Q: What is the target, and how does the starting design sit on it?

A: The target is an anti-anti-sigma regulatory factor from Acidobacteriota, possibly a single domain of it.

Target: MERLPSGGRQEPPGMTEAAVVYAGNYLNRLSGERIERECRLRLEAGCRTLIVNFRDTELVNSIGISILLGIIDIAQQYNASVTFAEVNAQTAALFEMLGLTRYVSLVQGESATNGPRPIWPMDC

Starting binder: GFTEEDIEEFLRRFEEKFKKFMKRFDELQKELEELLENGDGDDEEIEKLIEKLDKFEEYMLKELREFHRELREMERELERERRFRRFQ

Structures and binding effects here are all computed estimates, not measurements. The binder lays two helices across the target. The first runs past target R29, S62, I63, M97 and L98. The second covers target S66, L69 and G70, with salt bridges to target R29, E36, D73 and R102. Each round swaps binder residues in the template, the best design so far.

Q: Is the H68Y variant predicted to bind more or less avidly than the template?

A: Less avidly. Binder H68 hydrogen-bonds to target E36 and rests against S66, I67 and G70. With tyrosine, no reliable placement emerges, so the larger ring may be hard to accommodate in this template.

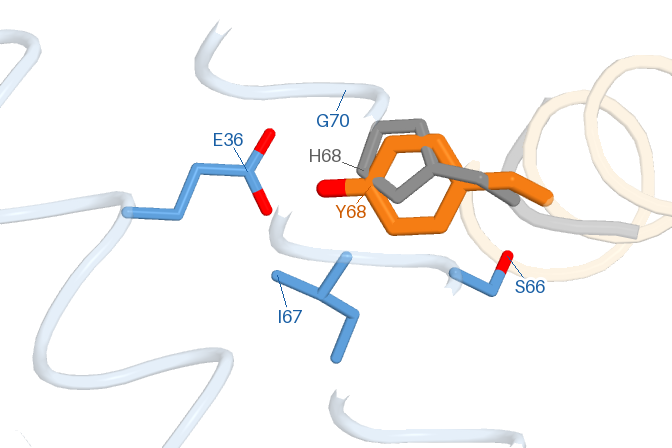
H68Y laid onto the earlier pose near target E36, S66, I67 and G70, with the old side chain gray, the new one orange and target residues blue. These views use one predicted model apiece and draw its polar contacts as dashes; the text goes by what most predictions agree on, which may be fewer bonds.

Q: If we make E15L, do we lose predicted affinity?

A: Yes, it falls. Binder E15 hydrogen-bonds to target N61 and S62 and touches I63. Leucine's side chain cannot make those bonds, which may be why the variant's position becomes uncertain.

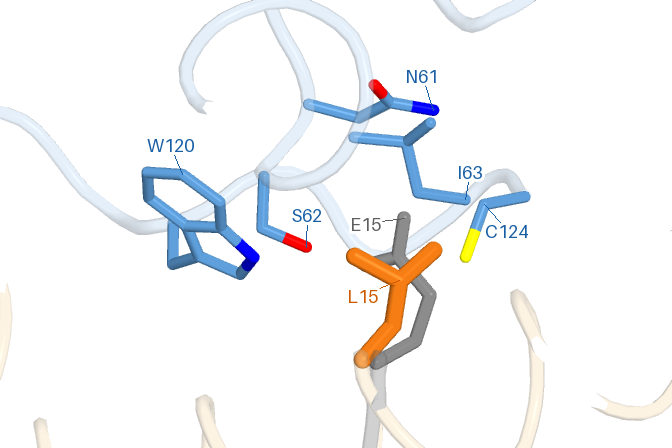
E15L laid onto the earlier pose near target N61, S62 and I63.

Q: Where does L11E land relative to the template?

A: Far above it in predicted binding, so it becomes the template. Binder L11 lay against target R29 and I63. Glutamate keeps that packing and adds a salt bridge to R29, plausibly the source of the gain. Binder I7 and L71 also reach that arginine now, and binder L64 meets target I65.

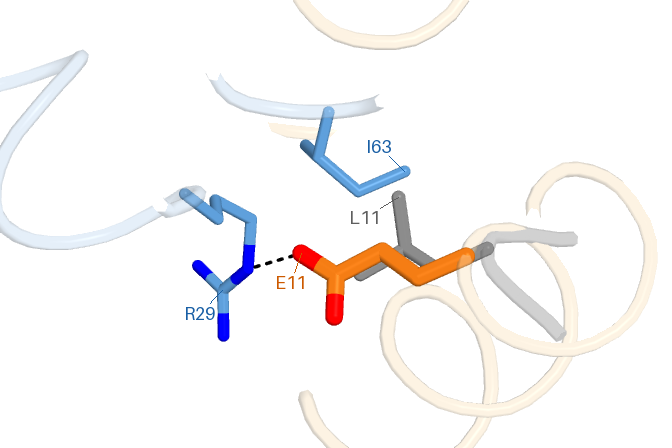
L11E beside target R29 and I63.

Q: Should L61M/H68F be considered a downgrade?

A: Yes, a large predicted downgrade, with no dependable pose. Binder L61 only grazed the patch around target L69 and Y103, while H68 hydrogen-bonded to target E36. Phenylalanine cannot make that bond, a possible cause, though methionine may share the blame.

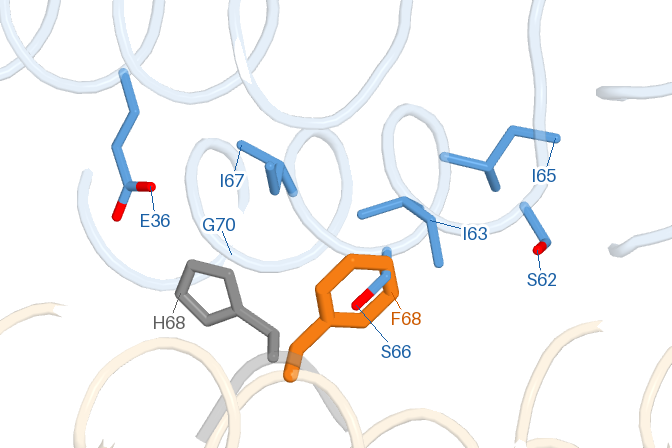
H68F laid onto the earlier pose near target E36, S66, I67 and G70.

Q: Does I7L/E57Q bind more or less avidly in the model?

A: More avidly, and both swaps join the template. Binder L7 touches target R29 as isoleucine did. Binder Q57 trades glutamate's salt bridge with target R102 for a hydrogen bond, and its backbone partner shifts from target G99 to M97. An amide can donate to backbone carbonyls, which may suit this helix end, but neither swap is tested alone.

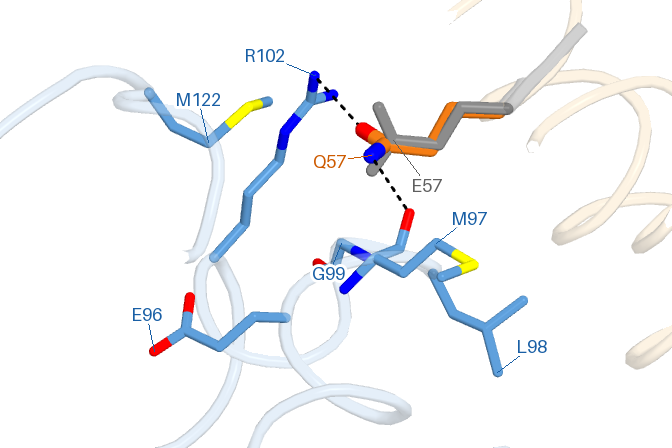
E57Q among target M97, L98, G99 and R102.

Q: Does F18Q/L61Y cost predicted affinity?

A: Yes, it drops. Binder Y61 reaches beyond target L69 to G99, L100 and Y103, but Q18 gives up phenylalanine's contact with target S62. Binder E11, E15 and Q57 also lose some packing. These losses may outweigh the new contacts, which include a salt bridge from binder D54 to target R102.

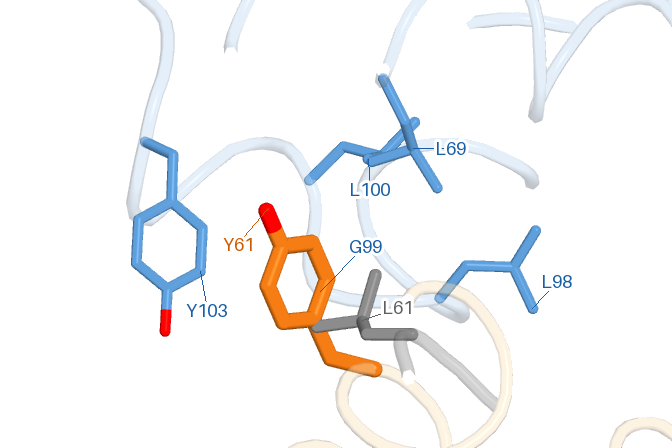
L61Y beside target L69, G99, L100 and Y103.

Q: Where does the prediction put Q57S/L64K?

A: Far below the template, without a trustworthy pose. Binder Q57 hydrogen-bonded to target R102 and the M97 backbone, and L64 nestled against target I65, S66 and L69. Serine is probably too short for those bonds, and lysine brings charge to a largely nonpolar spot. Either could be responsible.

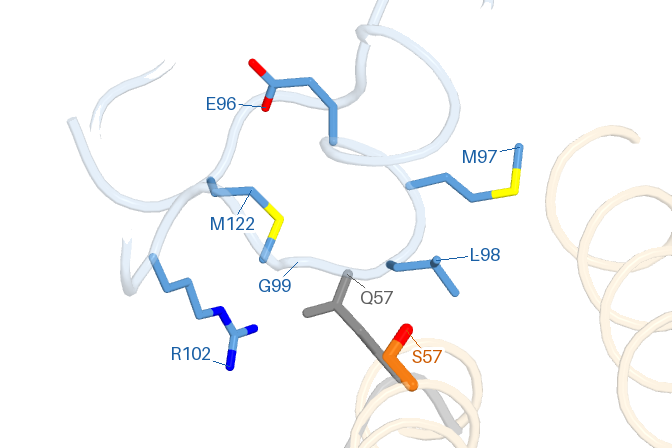
Q57S laid onto the earlier pose near target M97, L98, G99 and R102.

Q: Is E15Q expected to be a downgrade?

A: No, essentially a lateral move, and the template stays. Here binder E15 simply leans on target I63, as does glutamine. The charge seems dispensable, though the earlier leucine result suggests polarity may matter.

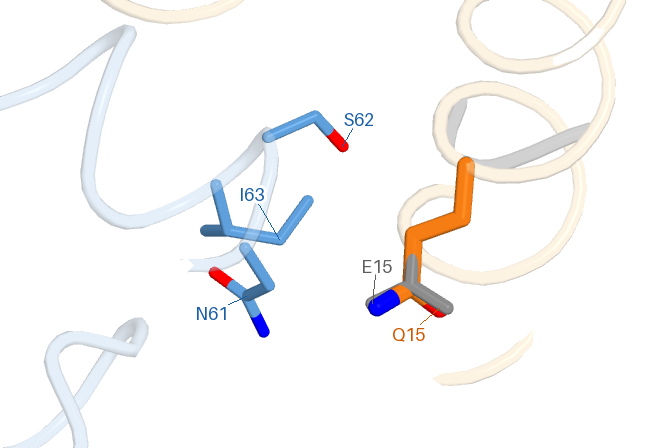
E15Q near target N61, S62 and I63.

Q: Is R65V/H68Q modelled as binding more or less avidly?

A: Much less avidly. Binder V65 still touches target L69 but loses arginine's salt bridge to D73. Binder Q68 stays against target S66 and G70 but loses the E36 hydrogen bond and I67 contact. Both swaps remove polar anchors, so their shares cannot be separated.

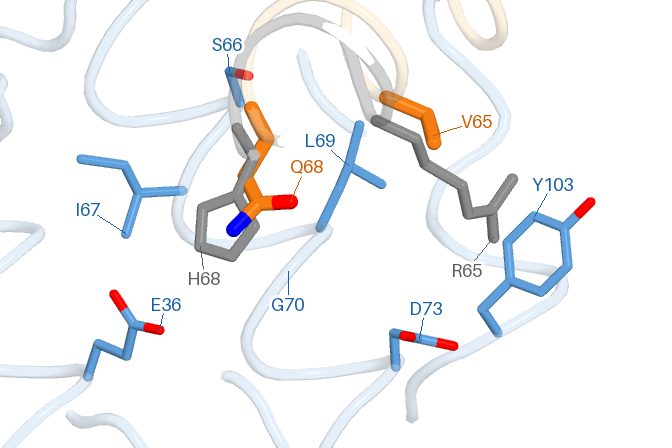
R65V/H68Q near target E36, S66, I67, L69, G70 and D73.

Q: If we make L61I/H68Y, does computed affinity fall?

A: No, it rises, and this becomes the template. Binder I61 extends leucine's contact with target L69 to L100 and Y103. Binder Y68 preserves histidine's contacts, including the hydrogen bond to target E36, and also packs against that glutamate. H68Y alone hurt the starting design, so its effect may depend on I61 or the swaps adopted since.

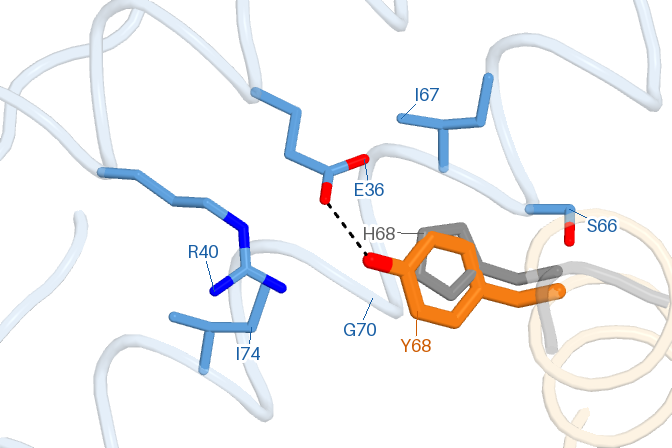
H68Y among target E36, S66, I67 and G70.

Q: Where does D26Q/F67A land?

A: On par in the prediction, so neither is kept. Binder Q26 reaches target M97, where aspartate had no lasting contact. Alanine loses most of binder F67's packing on target I63 and S66, while binder E15 gains hydrogen bonds to target S62. Gains and losses may cancel.

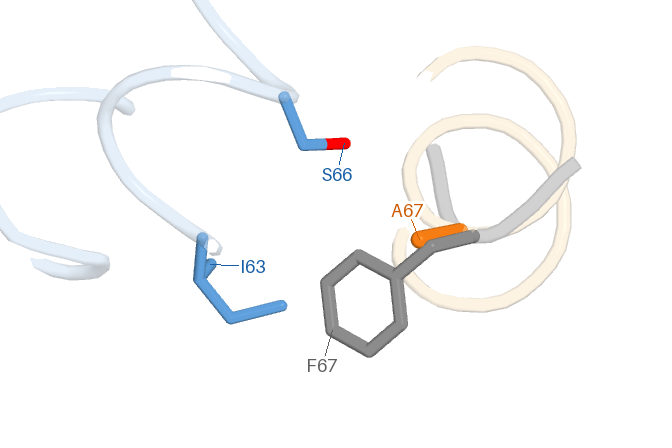
F67A beside target I63 and S66.

Q: Would D26Q/G39Y count as a downgrade?

A: No, predicted binding is about level, and the template stands. Binder Q26 touches target M97 and W120, apparently to little effect. Binder position 39, in a loop, makes no steady contact as either glycine or tyrosine.

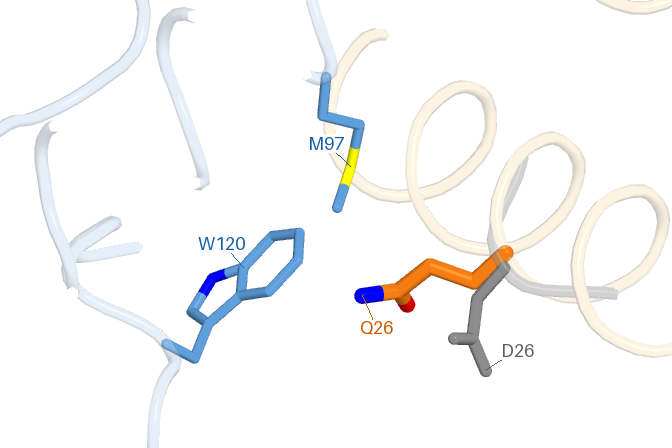
D26Q beside target M97 and W120.

Q: Should we expect F67A/R80E to bind more or less avidly?

A: About equally avidly, so it is not adopted. Binder position 80 has no lasting contact with either charge. Alanine again sheds packing on target I63 and S66 while binder E15 bonds to target S62, suggesting the ring of binder F67 is dispensable.

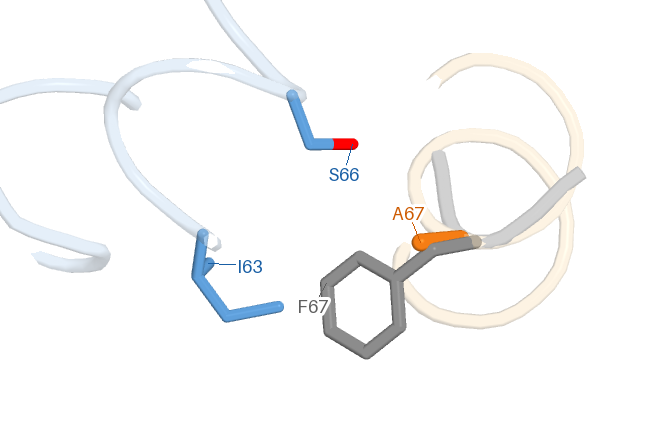
F67A next to target I63 and S66.

Q: Do we lose predicted affinity with R65Q/F67Y?

A: Yes, a great deal. Binder Q65 loses the salt bridge to target D73 and only brushes L69. Binder Y67 packs as phenylalanine did, though Y68 loses its backbone hydrogen bond with target S66. Both replacements of binder R65 accompany large drops, which implicates the salt bridge without isolating it.

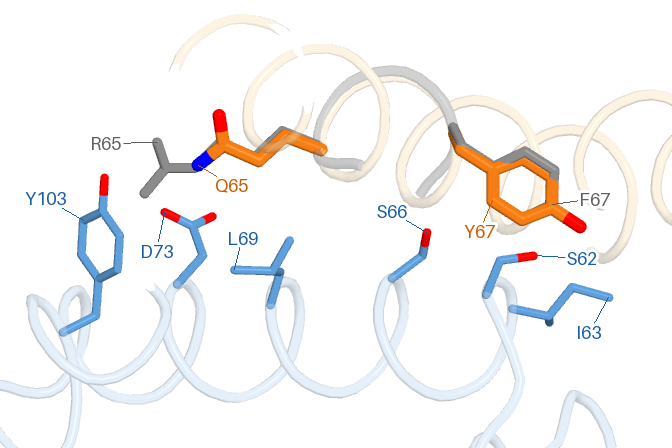
R65Q/F67Y near target I63, S66, L69 and D73.

Q: Where does F14L/E58R fall in the model?

A: Level with the template, which is retained. Binder L14 keeps phenylalanine's contact with target S62 and adds I63. Binder E58 scarcely reached target R102, and arginine puts a like charge near it. Packing elsewhere shifts both ways, with no evident net effect.

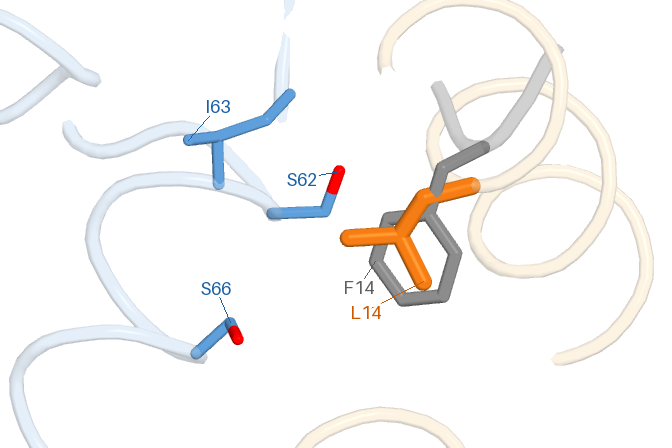
F14L beside target S62, I63 and S66.

Q: Is F14H/M60W a predicted downgrade?

A: Yes, a steep one. Binder H14 adds a hydrogen bond to target S62 and packing on I63, but W60 nearly loses methionine's contact with target L98. Binder Y68 also loses its backbone bond with target S66. Tryptophan may be too bulky, though the contacts do not settle which swap is responsible.

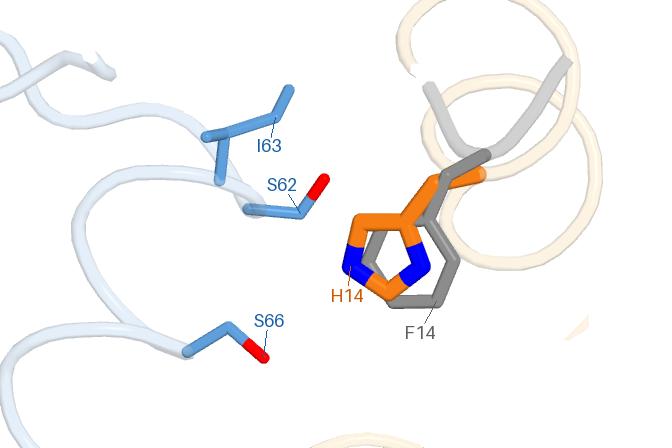
F14H beside target S62, I63 and S66.

Q: Which design comes out best overall?

A: The one carrying I7L/L11E/E57Q/L61I/H68Y, predicted to bind far better than the start, with a confidently modelled interface.

Final binder: GFTEEDLEEFERRFEEKFKKFMKRFDELQKELEELLENGDGDDEEIEKLIEKLDKFQEYMIKELREFYRELREMERELERERRFRRFQ

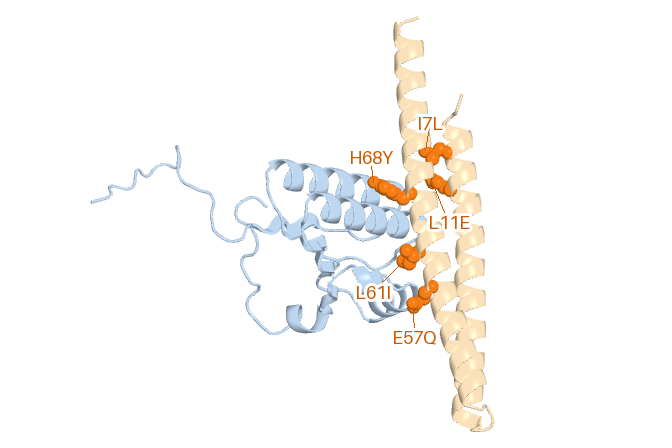
The final complex, with the target pale blue, the binder pale orange and side chains that differ from the start as orange spheres.

Q: What does this target want from a binder?

A: The predictions favor a nonpolar center with polar anchors around it. The clearest gain is glutamate at binder position 11, facing target R29. They also favor keeping binder R65 against target D73, and a ring at binder 68 that can hydrogen-bond to target E36: histidine, or tyrosine in the final setting. Binder R72 and E75 supply further salt bridges, though neither is varied.

In the center, binder F18, M22, F25 and M60 cover the patch around target M97 and L98, while I61 and L64 cover the stretch from target I65 to L69 and the nearby Y103. Glutamine suits binder 57, beside the target's backbone. Binder 15 appears to prefer a polar residue, 14 accepts leucine, and 26, 39, 67 and 80 tolerate some change.

The predictions argue against leucine at binder 15 and, less certainly because these swaps come in pairs, against removing R65, losing the bond to target E36, putting lysine at binder 64 or crowding binder 60 with tryptophan.